# Reading a nanobody interface, mutant by mutant

The target is a HEAT repeat domain-containing protein from Nitrospirales, possibly a single domain of it: MYIKTDPKNSEGSSRTLLFHQDPDIRLDAALQLGGDTNRIADQRLALEALTTALEDPCSTVQEAVLQSLMRMSVKNG

The starting binder is a nanobody (VHH): QVQLVESGGGLVQPGGSLRLSCAASGFTLSNYDTGWYRQAPGKQRELVARFLVSTPAMYADSVKGRFTISGDNAKNTVYLQMNSLKPEDTAVYYCNAVRVDLGGGIRYYSYWGQGTQVTVSS

Predicted complex (target, then binder):
């Protein structure tokens, strides 16, 4: 499968976070989803993907997910 | 008492089908993001299918087209229909429900079932 990456495509990052086998790549996807100045068109999908990924088996991925959720909480609250 | 209970696992031949159920009690499952995970011996737990509140379900590439997640809100239950089973699908399958509340800080709620064994063997 040929996959095109788009830096503003939250569906692609969400899929990577939830399913990629490499925890370093999942970690990067988690940070991208919670980006400081990035206005992702699908913020609701990003939130749901990050929520799911709190159950990631890798603790460093879980920590990145939590950091992104905290950034989103400030922006949305 | 909050509880998730999986059922429907068993032994099946390659190419066969199974339907897993995950029944919730003590909370309303449709208020949570729900999904199915699996863990084979010696491997990390992996997400198989995710039922999102606001978007279509997502699936691992290894099961896409063969597995379908669905829900029945009246029964407070989520299902995983597994068709065209392969030996590599052999694992303990777990149901999970998570919710994050962002009001006044981050509150995280997560519930897991006990798991149900699926064995695909000729």
């Amino acid at each position: 499968m040929y996959i095109k990456t788009d830096p503003k495509n939250s569906e692609g990052s969400s899929r990577t976070l939830l399913f990629h086998q490499d925890p370093d790549i999942r970690l990067d996807a988690a940070l991208q989803l919670g980006g400081d100045t990035n206005r992702i068109a699908d913020q609701r999908l990003a939130l749901e993907a990050l929520t799911t990924a709190l159950e990631d088996p890798c603790s460093t991925v879980q920590e990145a997910v939590l950091q992104s959720l905290m950034r989103m909480s400030v922006k949305n609250g | 008492q909050v509880q998730l209970v999986e059922s429907g696992g068993g032994l099946v031949q390659p190419g066969g089908s199974l339907r897993l159920s995950c029944a919730a009690s003590g909370f309303t499952l449709s208020n949570y993001d729900t999904g199915w995970y699996r863990q084979a011996p010696g491997k990390q737990r992996e997400l198989v299918a995710r039922f999102l509140v606001s978007t279509p379900a997502m699936y691992a590439d290894s099961v896409k087209g063969r597995f379908t997640i669905s829900g029945d809100n009246a029964k407070n239950t989520v299902y995983l229909q597994m068709n065209s089973l392969k030996p590599e699908d052999t694992a303990v399958y777990y149901c999970n429900a998570v919710r994050v509340d962002l009001g006044g800080g981050i509150r995280y709620y997560s519930y897991w079932g006990q798991g149900t064994q699926v064995t695909v063997s000729s």

The site is largely helical. The binder's CDR2 lies against the target's Arg15, Phe19, Leu45, Glu48 and Thr52, while CDR3 reaches Leu47, Thr51, Leu54, Glu55 and the stretch from Leu69 to Ser73. Numbering is sequential along each chain and follows no antibody scheme.

Nothing here is measured in a laboratory: the structures are predictions, and every effect is judged from them. All mutations are in the binder, and each mutant is built on and compared with the reference, the best design so far.

## Mutant 1

Q: What does isoleucine in place of Leu102 do in CDR3?

A: It is computed to be neutral, and the reference stands. Leucine packs against the target's Leu47 and Ser73, while isoleucine keeps only Ser73, suggesting that this Leu47 contact matters little.

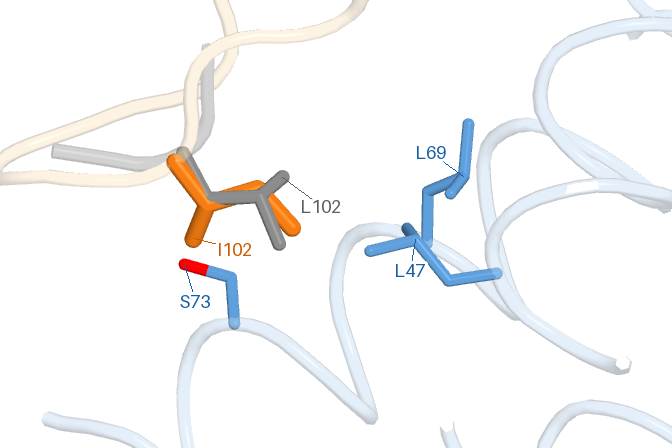
Isoleucine in place of Leu102 near the target's Leu47, Leu69 and Ser73, with the old side chain gray, the new one orange and target residues blue. Here and below, any dashes link polar atoms that lie close in one sampled model; the text follows the consensus of the predictions, so the two can differ.

## Mutant 2

Q: What about histidine in place of Tyr59 in CDR2, with aspartate in place of Ser110 in CDR3?

A: The pair is computed to be strongly unfavorable, leaving no reliable binding pose. Tyr59 hydrogen-bonds through its backbone to the target's Arg15, and Ser110 bonds to the target's Glu55. Aspartate may repel that glutamate, though neither mutation is isolated.

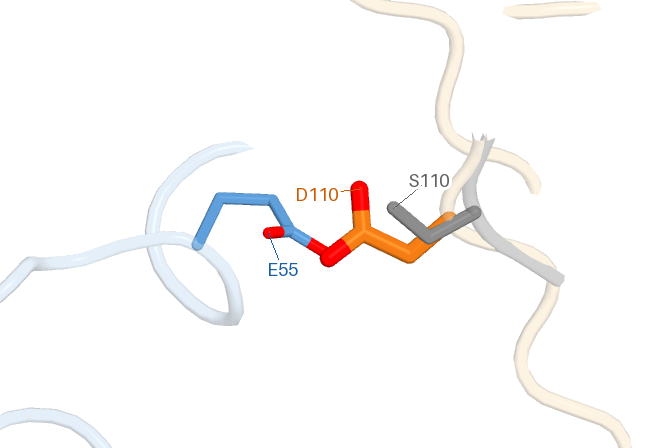
Aspartate in place of Ser110 near the target's Glu55, with the mutant laid onto the reference pose.

## Mutant 3

Q: How does tyrosine in place of Arg50 fare in CDR2?

A: It is computed to be unfavorable. Both side chains pack against and hydrogen-bond to the target's Thr52, so the contacts do not explain the loss.

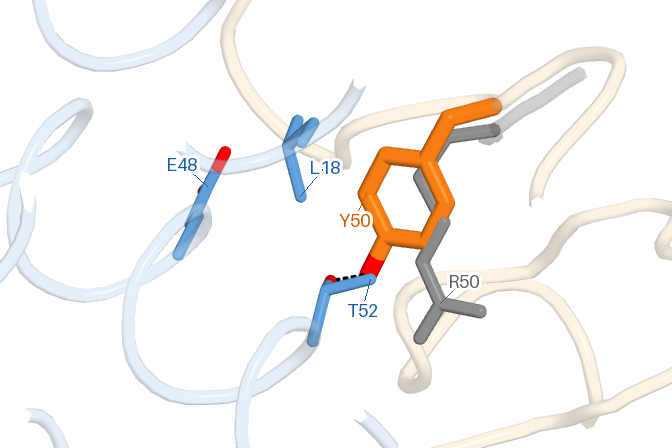
Tyrosine in place of Arg50, with the target's Leu18, Glu48 and Thr52.

## Mutant 4

Q: What follows from tyrosine in place of Val53, aspartate in place of Met58 and tryptophan in place of Arg99?

A: The set is computed to be very unfavorable, and its placement on the target is uncertain. Val53 and Arg99 only graze the target's Glu48 and Thr51, respectively, whereas Met58 packs against its Phe19. A charge beside that ring could be costly, as could the added aromatic bulk.

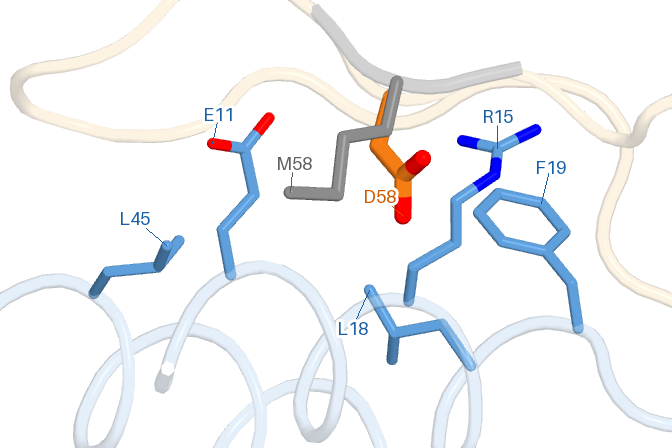
Aspartate in place of Met58 near the target's Arg15, Leu18 and Phe19, with the mutant laid onto the reference pose.

## Mutant 5

Q: And glutamine in place of Ser54, arginine in place of Tyr59 and leucine in place of Tyr108?

A: Together they are computed to be strongly unfavorable, with no dependable pose. In the reference, Ser54 hydrogen-bonds to the target's Glu48, the Tyr59 backbone to Arg15, and Tyr108 to Glu55 while also packing against Leu54. Leucine cannot supply tyrosine's hydroxyl, and arginine brings positive charge near the target's Arg15; either might contribute.

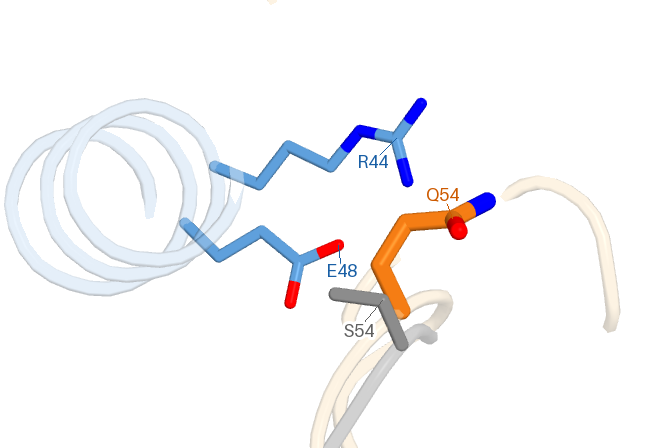
Glutamine in place of Ser54, with the target's Arg44 and Glu48.

## Mutant 6

Q: What does asparagine in place of Ser110 do alone?

A: This mutation is computed to be unfavorable. The hydrogen bond to the target's Glu55 survives, and the binder's Leu102 even gains packing against Met72. The contacts offer no clear cause, though the position may suit a smaller side chain.

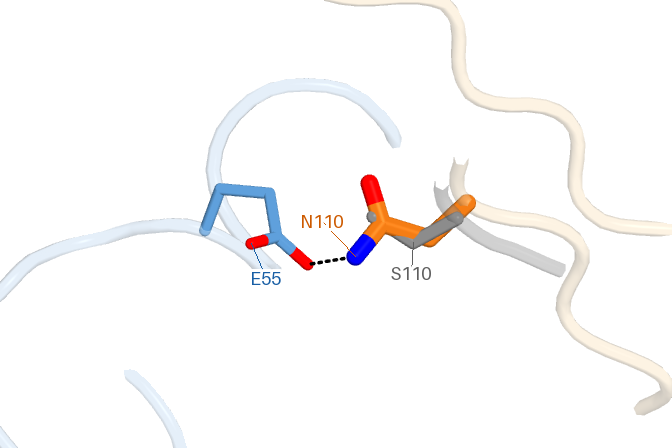
Asparagine in place of Ser110, with the target's Glu55.

## Mutant 7

Q: What happens with leucine in place of Val100 in CDR3?

A: It is computed to be favorable, and this mutant becomes the reference. Valine packs against the target's Thr51; leucine keeps that contact and also reaches Leu69. The extra hydrophobic reach plausibly outweighs the binder's Leu102 losing touch with the target's Ser73.

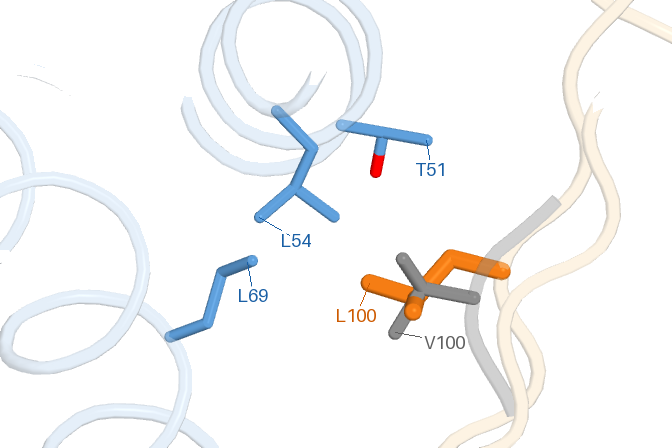
Leucine in place of Val100, with the target's Thr51, Leu54 and Leu69.

## Mutant 8

Q: What comes of phenylalanine in place of Asp33 in CDR1, isoleucine in place of Val53 and leucine in place of Ser110?

A: The combination is computed to be unfavorable. Phenylalanine removes a like charge near the target's Glu48 and packs against it and Thr51, while position 53 keeps its backbone bond to Glu48. But leucine can only pack against the target's Glu55, which also loses hydrogen bonds from the binder's Arg45 and Trp112. Those polar losses may outweigh the new packing.

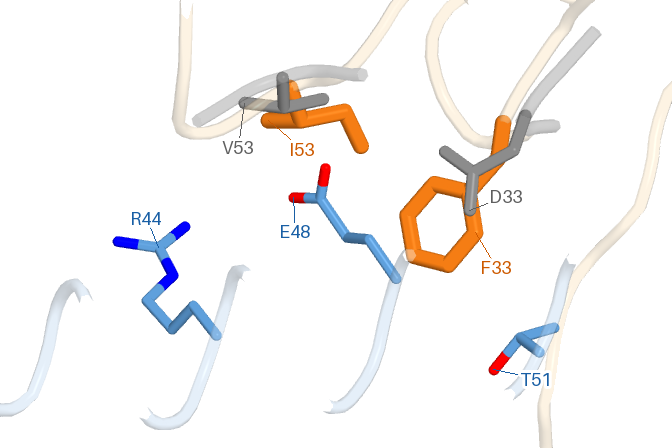
Phenylalanine in place of Asp33 and isoleucine in place of Val53, with the target's Arg44, Glu48 and Thr51.

## Mutant 9

Q: What is the effect of alanine in place of Arg99 in CDR3?

A: The effect is computed to be unfavorable. Either residue only brushes the target's Thr51, yet the binder's Leu102 loses the target's Leu47, and Tyr108 loses its hydrogen bond to Glu55. Arginine may help shape the loop for its neighbors.

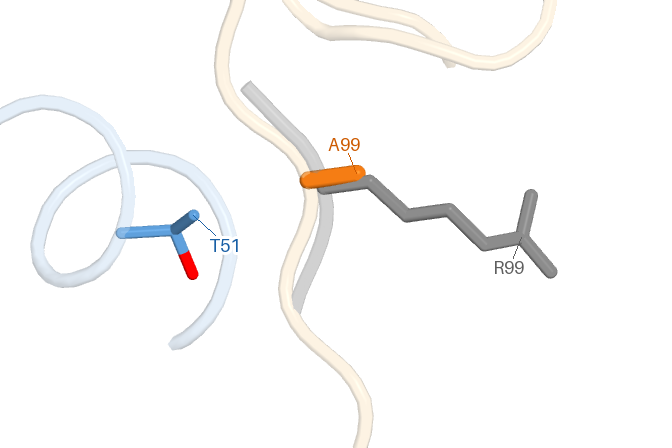
Alanine in place of Arg99, with the target's Thr51.

## Mutant 10

Q: How about histidine in place of both Leu52 and Ser110?

A: This mutant is computed to be unfavorable. His110 still hydrogen-bonds to the target's Glu55 and adds packing, but His52 hardly reaches Glu48, against which leucine packs. The binder's Ser54 loses its backbone bond to Glu48, and Thr55 trades packing against the target's Leu45 for a Glu48 bond. A disturbed CDR2 is one possible cause.

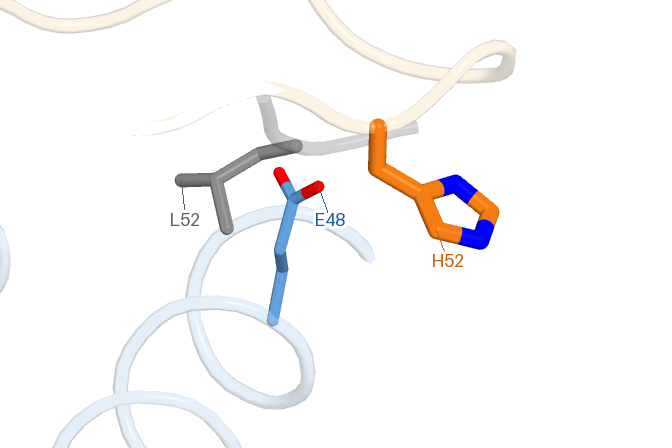
Histidine in place of Leu52 near the target's Glu48, with the old binder laid onto the new pose.

## Mutant 11

Q: What results from asparagine in place of Asp33, proline in place of Val53 and glycine in place of Pro56?

A: These mutations are computed to be favorable, and all carry forward into the new reference. Asparagine replaces the like charge near the target's Glu48 with a hydrogen bond to its backbone. Proline packs against Glu48 instead of making valine's backbone bond, and position 56 has no lasting target contact either way. Relief of repulsion is plausible, but the credit belongs to the set.

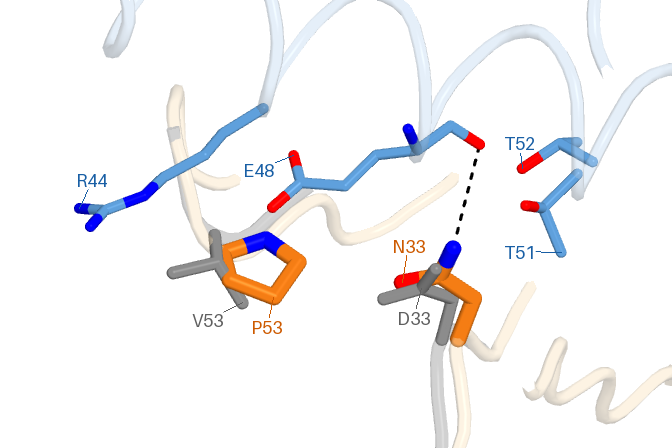
Asparagine in place of Asp33 and proline in place of Val53, with the target's Arg44, Glu48, Thr51 and Thr52.

## Mutant 12

Q: What about arginine in place of Tyr32 in CDR1, with asparagine in place of Ile106 in CDR3?

A: The pair is computed to be favorable, and both join the reference. Position 32 makes no stable target contact before or after. Ile106 packs against the target's Leu69 and Met70, whereas asparagine bonds to the Ser73 backbone, packs against Val74 and pairs backbones with Lys75.

Elsewhere, the binder's Arg107 gains a hydrogen bond to the target's Asn76 backbone, Arg50 to Thr52, and Thr55 to Glu11. The binder's Leu100 leaves the target's Thr51 and Leu69, and Tyr108 loses its Glu55 bond. Pairing with the target's C-terminal tail may explain the gain, though neither mutation is tested alone.

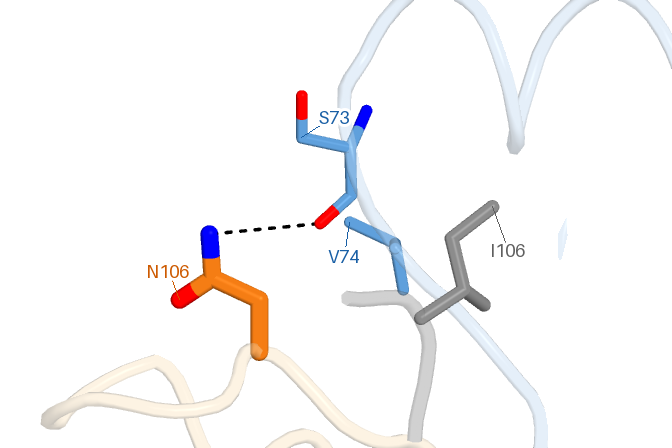
Asparagine in place of Ile106 near the target's Ser73 and Val74, with the old binder laid onto the new pose.

## Mutant 13

Q: What do aspartate in place of Leu52 and leucine in place of Tyr108 do?

A: They are computed to be highly unfavorable, and no trustworthy pose emerges. Leu52 packs against the target's Leu45 and Glu48, where an acid could be repelled. Tyr108 now packs against the target's Thr51, Leu54, Lys75 and Asn76 and pairs backbones with Lys75 and Gly77. Either loss could matter.

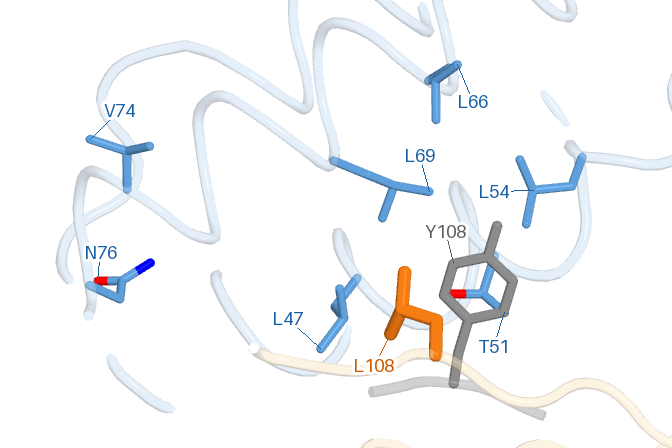
Leucine in place of Tyr108, with target residues including Thr51, Leu54, Val74 and Asn76.

## Mutant 14

Q: And tyrosine in place of Leu52, by itself?

A: This too is computed to be strongly unfavorable, without a reliable pose. With histidine and aspartate also appearing in poorer mutants, the space by the target's Leu45 and Glu48 seems to suit a nonpolar side chain of leucine's size.

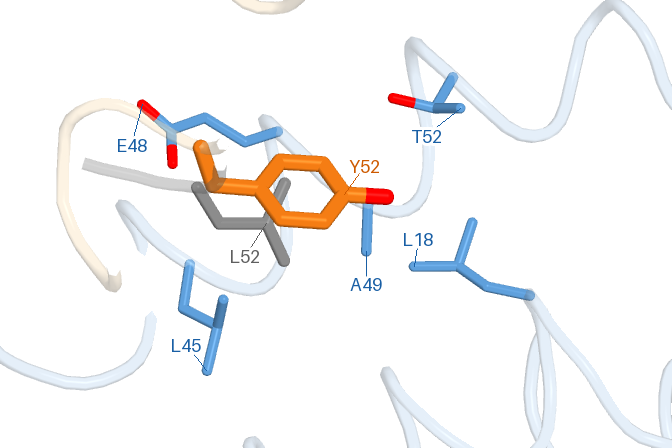
Tyrosine in place of Leu52, with target residues including Leu18, Leu45, Glu48 and Thr52.

## Mutant 15

Q: How do aspartate in place of Thr55, leucine in place of Met58 and lysine in place of Arg107 fare?

A: The trio is computed to be unfavorable. Aspartate turns a hydrogen bond with the target's Glu11 into a like-charge encounter. Leucine keeps the target's Phe19 but loses Arg15, and lysine gives up arginine's hold on Lys75, Asn76 and Gly77. The cost may be shared.

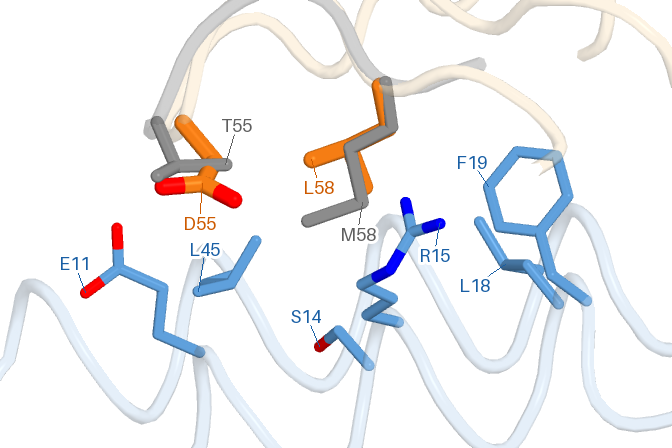
Leucine in place of Met58 and aspartate in place of Thr55, with target residues including Glu11, Arg15, Phe19 and Leu45.

## Mutant 16

Q: What does aspartate in place of Ser54 do in CDR2?

A: It is computed to be unfavorable. The backbone bond to the target's Glu48 remains, but serine's side-chain bond gives way to a nearby like charge, and packing moves from Leu45 to Arg44 and Glu48. The binder's Thr55 also switches from the target's Glu11 to Glu48. Repulsion probably unsettles the loop.

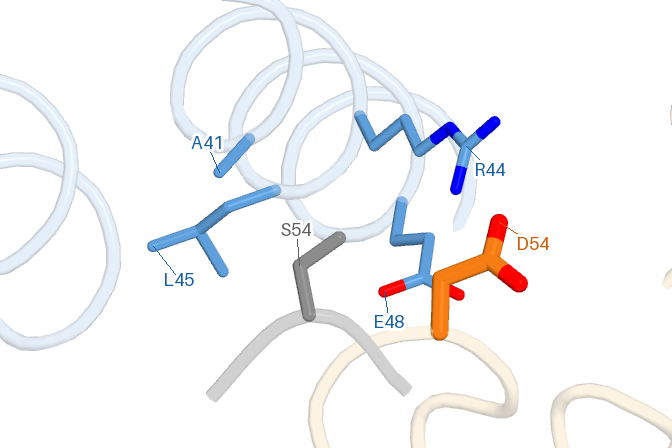
Aspartate in place of Ser54, with the target's Ala41, Arg44, Leu45 and Glu48.

## Mutant 17

Q: What follows from histidine in place of Asn33, asparagine in place of Leu100 and tryptophan in place of Tyr108?

A: The result is computed to be very unfavorable. Histidine packs against the target's Glu48 and Thr51 but lacks asparagine's hydrogen bonds to the Glu48 backbone and Thr52. Position 100 loses its packing, now against the target's Leu47, and tryptophan retains only Leu54. Losing the tail pairing at position 108 may contribute.

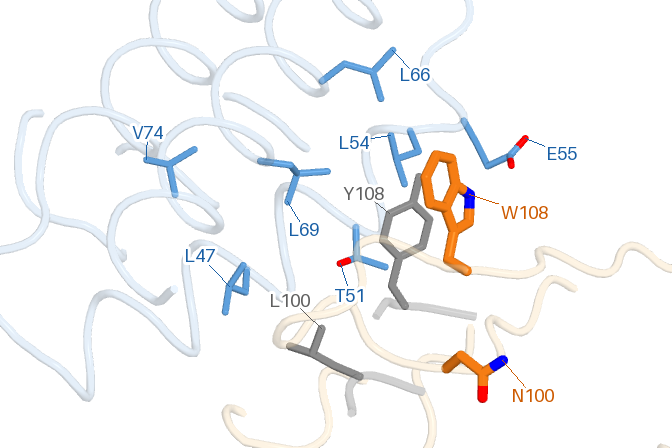
Tryptophan in place of Tyr108 and asparagine in place of Leu100, with target residues including Leu47, Thr51 and Leu54.

## Mutant 18

Q: What about aspartate in place of Asn33, threonine in place of Ser54 and lysine in place of Tyr108?

A: The combination is computed to be strongly unfavorable. Aspartate loses asparagine's hydrogen bonds, while threonine still bonds to the target's Glu48 but leaves Leu45. Lysine contacts the target's Leu54 and forms a salt bridge with Glu55, yet abandons the tail. The new bridge apparently cannot offset the combined losses.

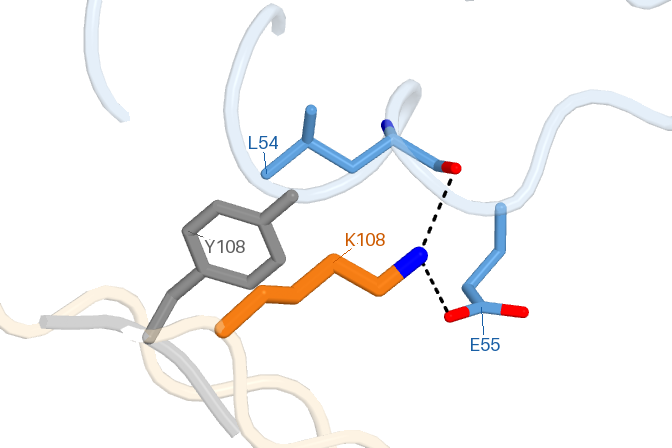
Lysine in place of Tyr108 near the target's Leu54 and Glu55, with the old binder laid onto the new pose.

## What the target wants

Mutant 12 is the best overall, carrying Arg32, Asn33, Pro53, Gly56, Leu100 and Asn106. It is computed to be far more favorable than the start, with a confidently predicted interface.

Its sequence is: QVQLVESGGGLVQPGGSLRLSCAASGFTLSNRNTGWYRQAPGKQRELVARFLPSTGAMYADSVKGRFTISGDNAKNTVYLQMNSLKPEDTAVYYCNAVRLDLGGGNRYYSYWGQGTQVTVSS

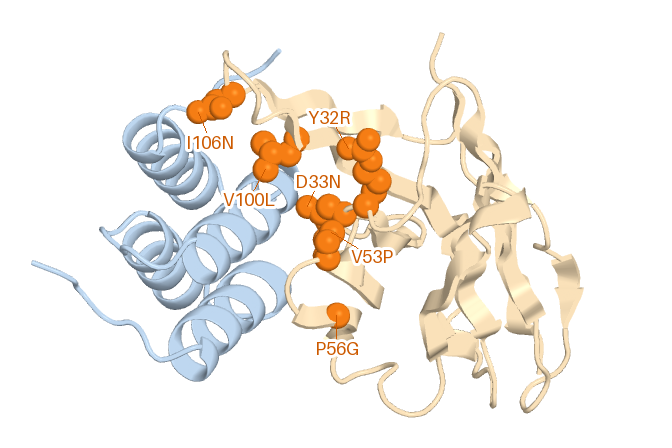
The final complex, with the target pale blue, the binder pale orange and side chains that differ from the start as orange spheres.

Around the target's Glu48 and Thr52, the predictions favor hydrogen-bond donors, namely Asn33, Arg50 and Ser54, with Leu52 and Pro53 supplying compact packing. The binder's Thr55 bonds to the target's Glu11, while its Leu47 and Met58 cover the target's Phe19. Salt bridges join the binder's Asp61 and Arg45 to the target's Arg15 and Glu55, respectively.

In CDR3, they favor leucine at 100 and an Asn106, Arg107, Tyr108 segment lying along the target's tail, although the evidence for that segment comes from combined mutations. Arg99 and the small Ser110 are worth keeping despite making little contact in the final model.

The predictions argue against acids facing the target's Glu11, Glu48 or Glu55, most directly at binder position 54. They also argue against a ring or charge at position 52, and against changes that pull Tyr108 away from the target's tail.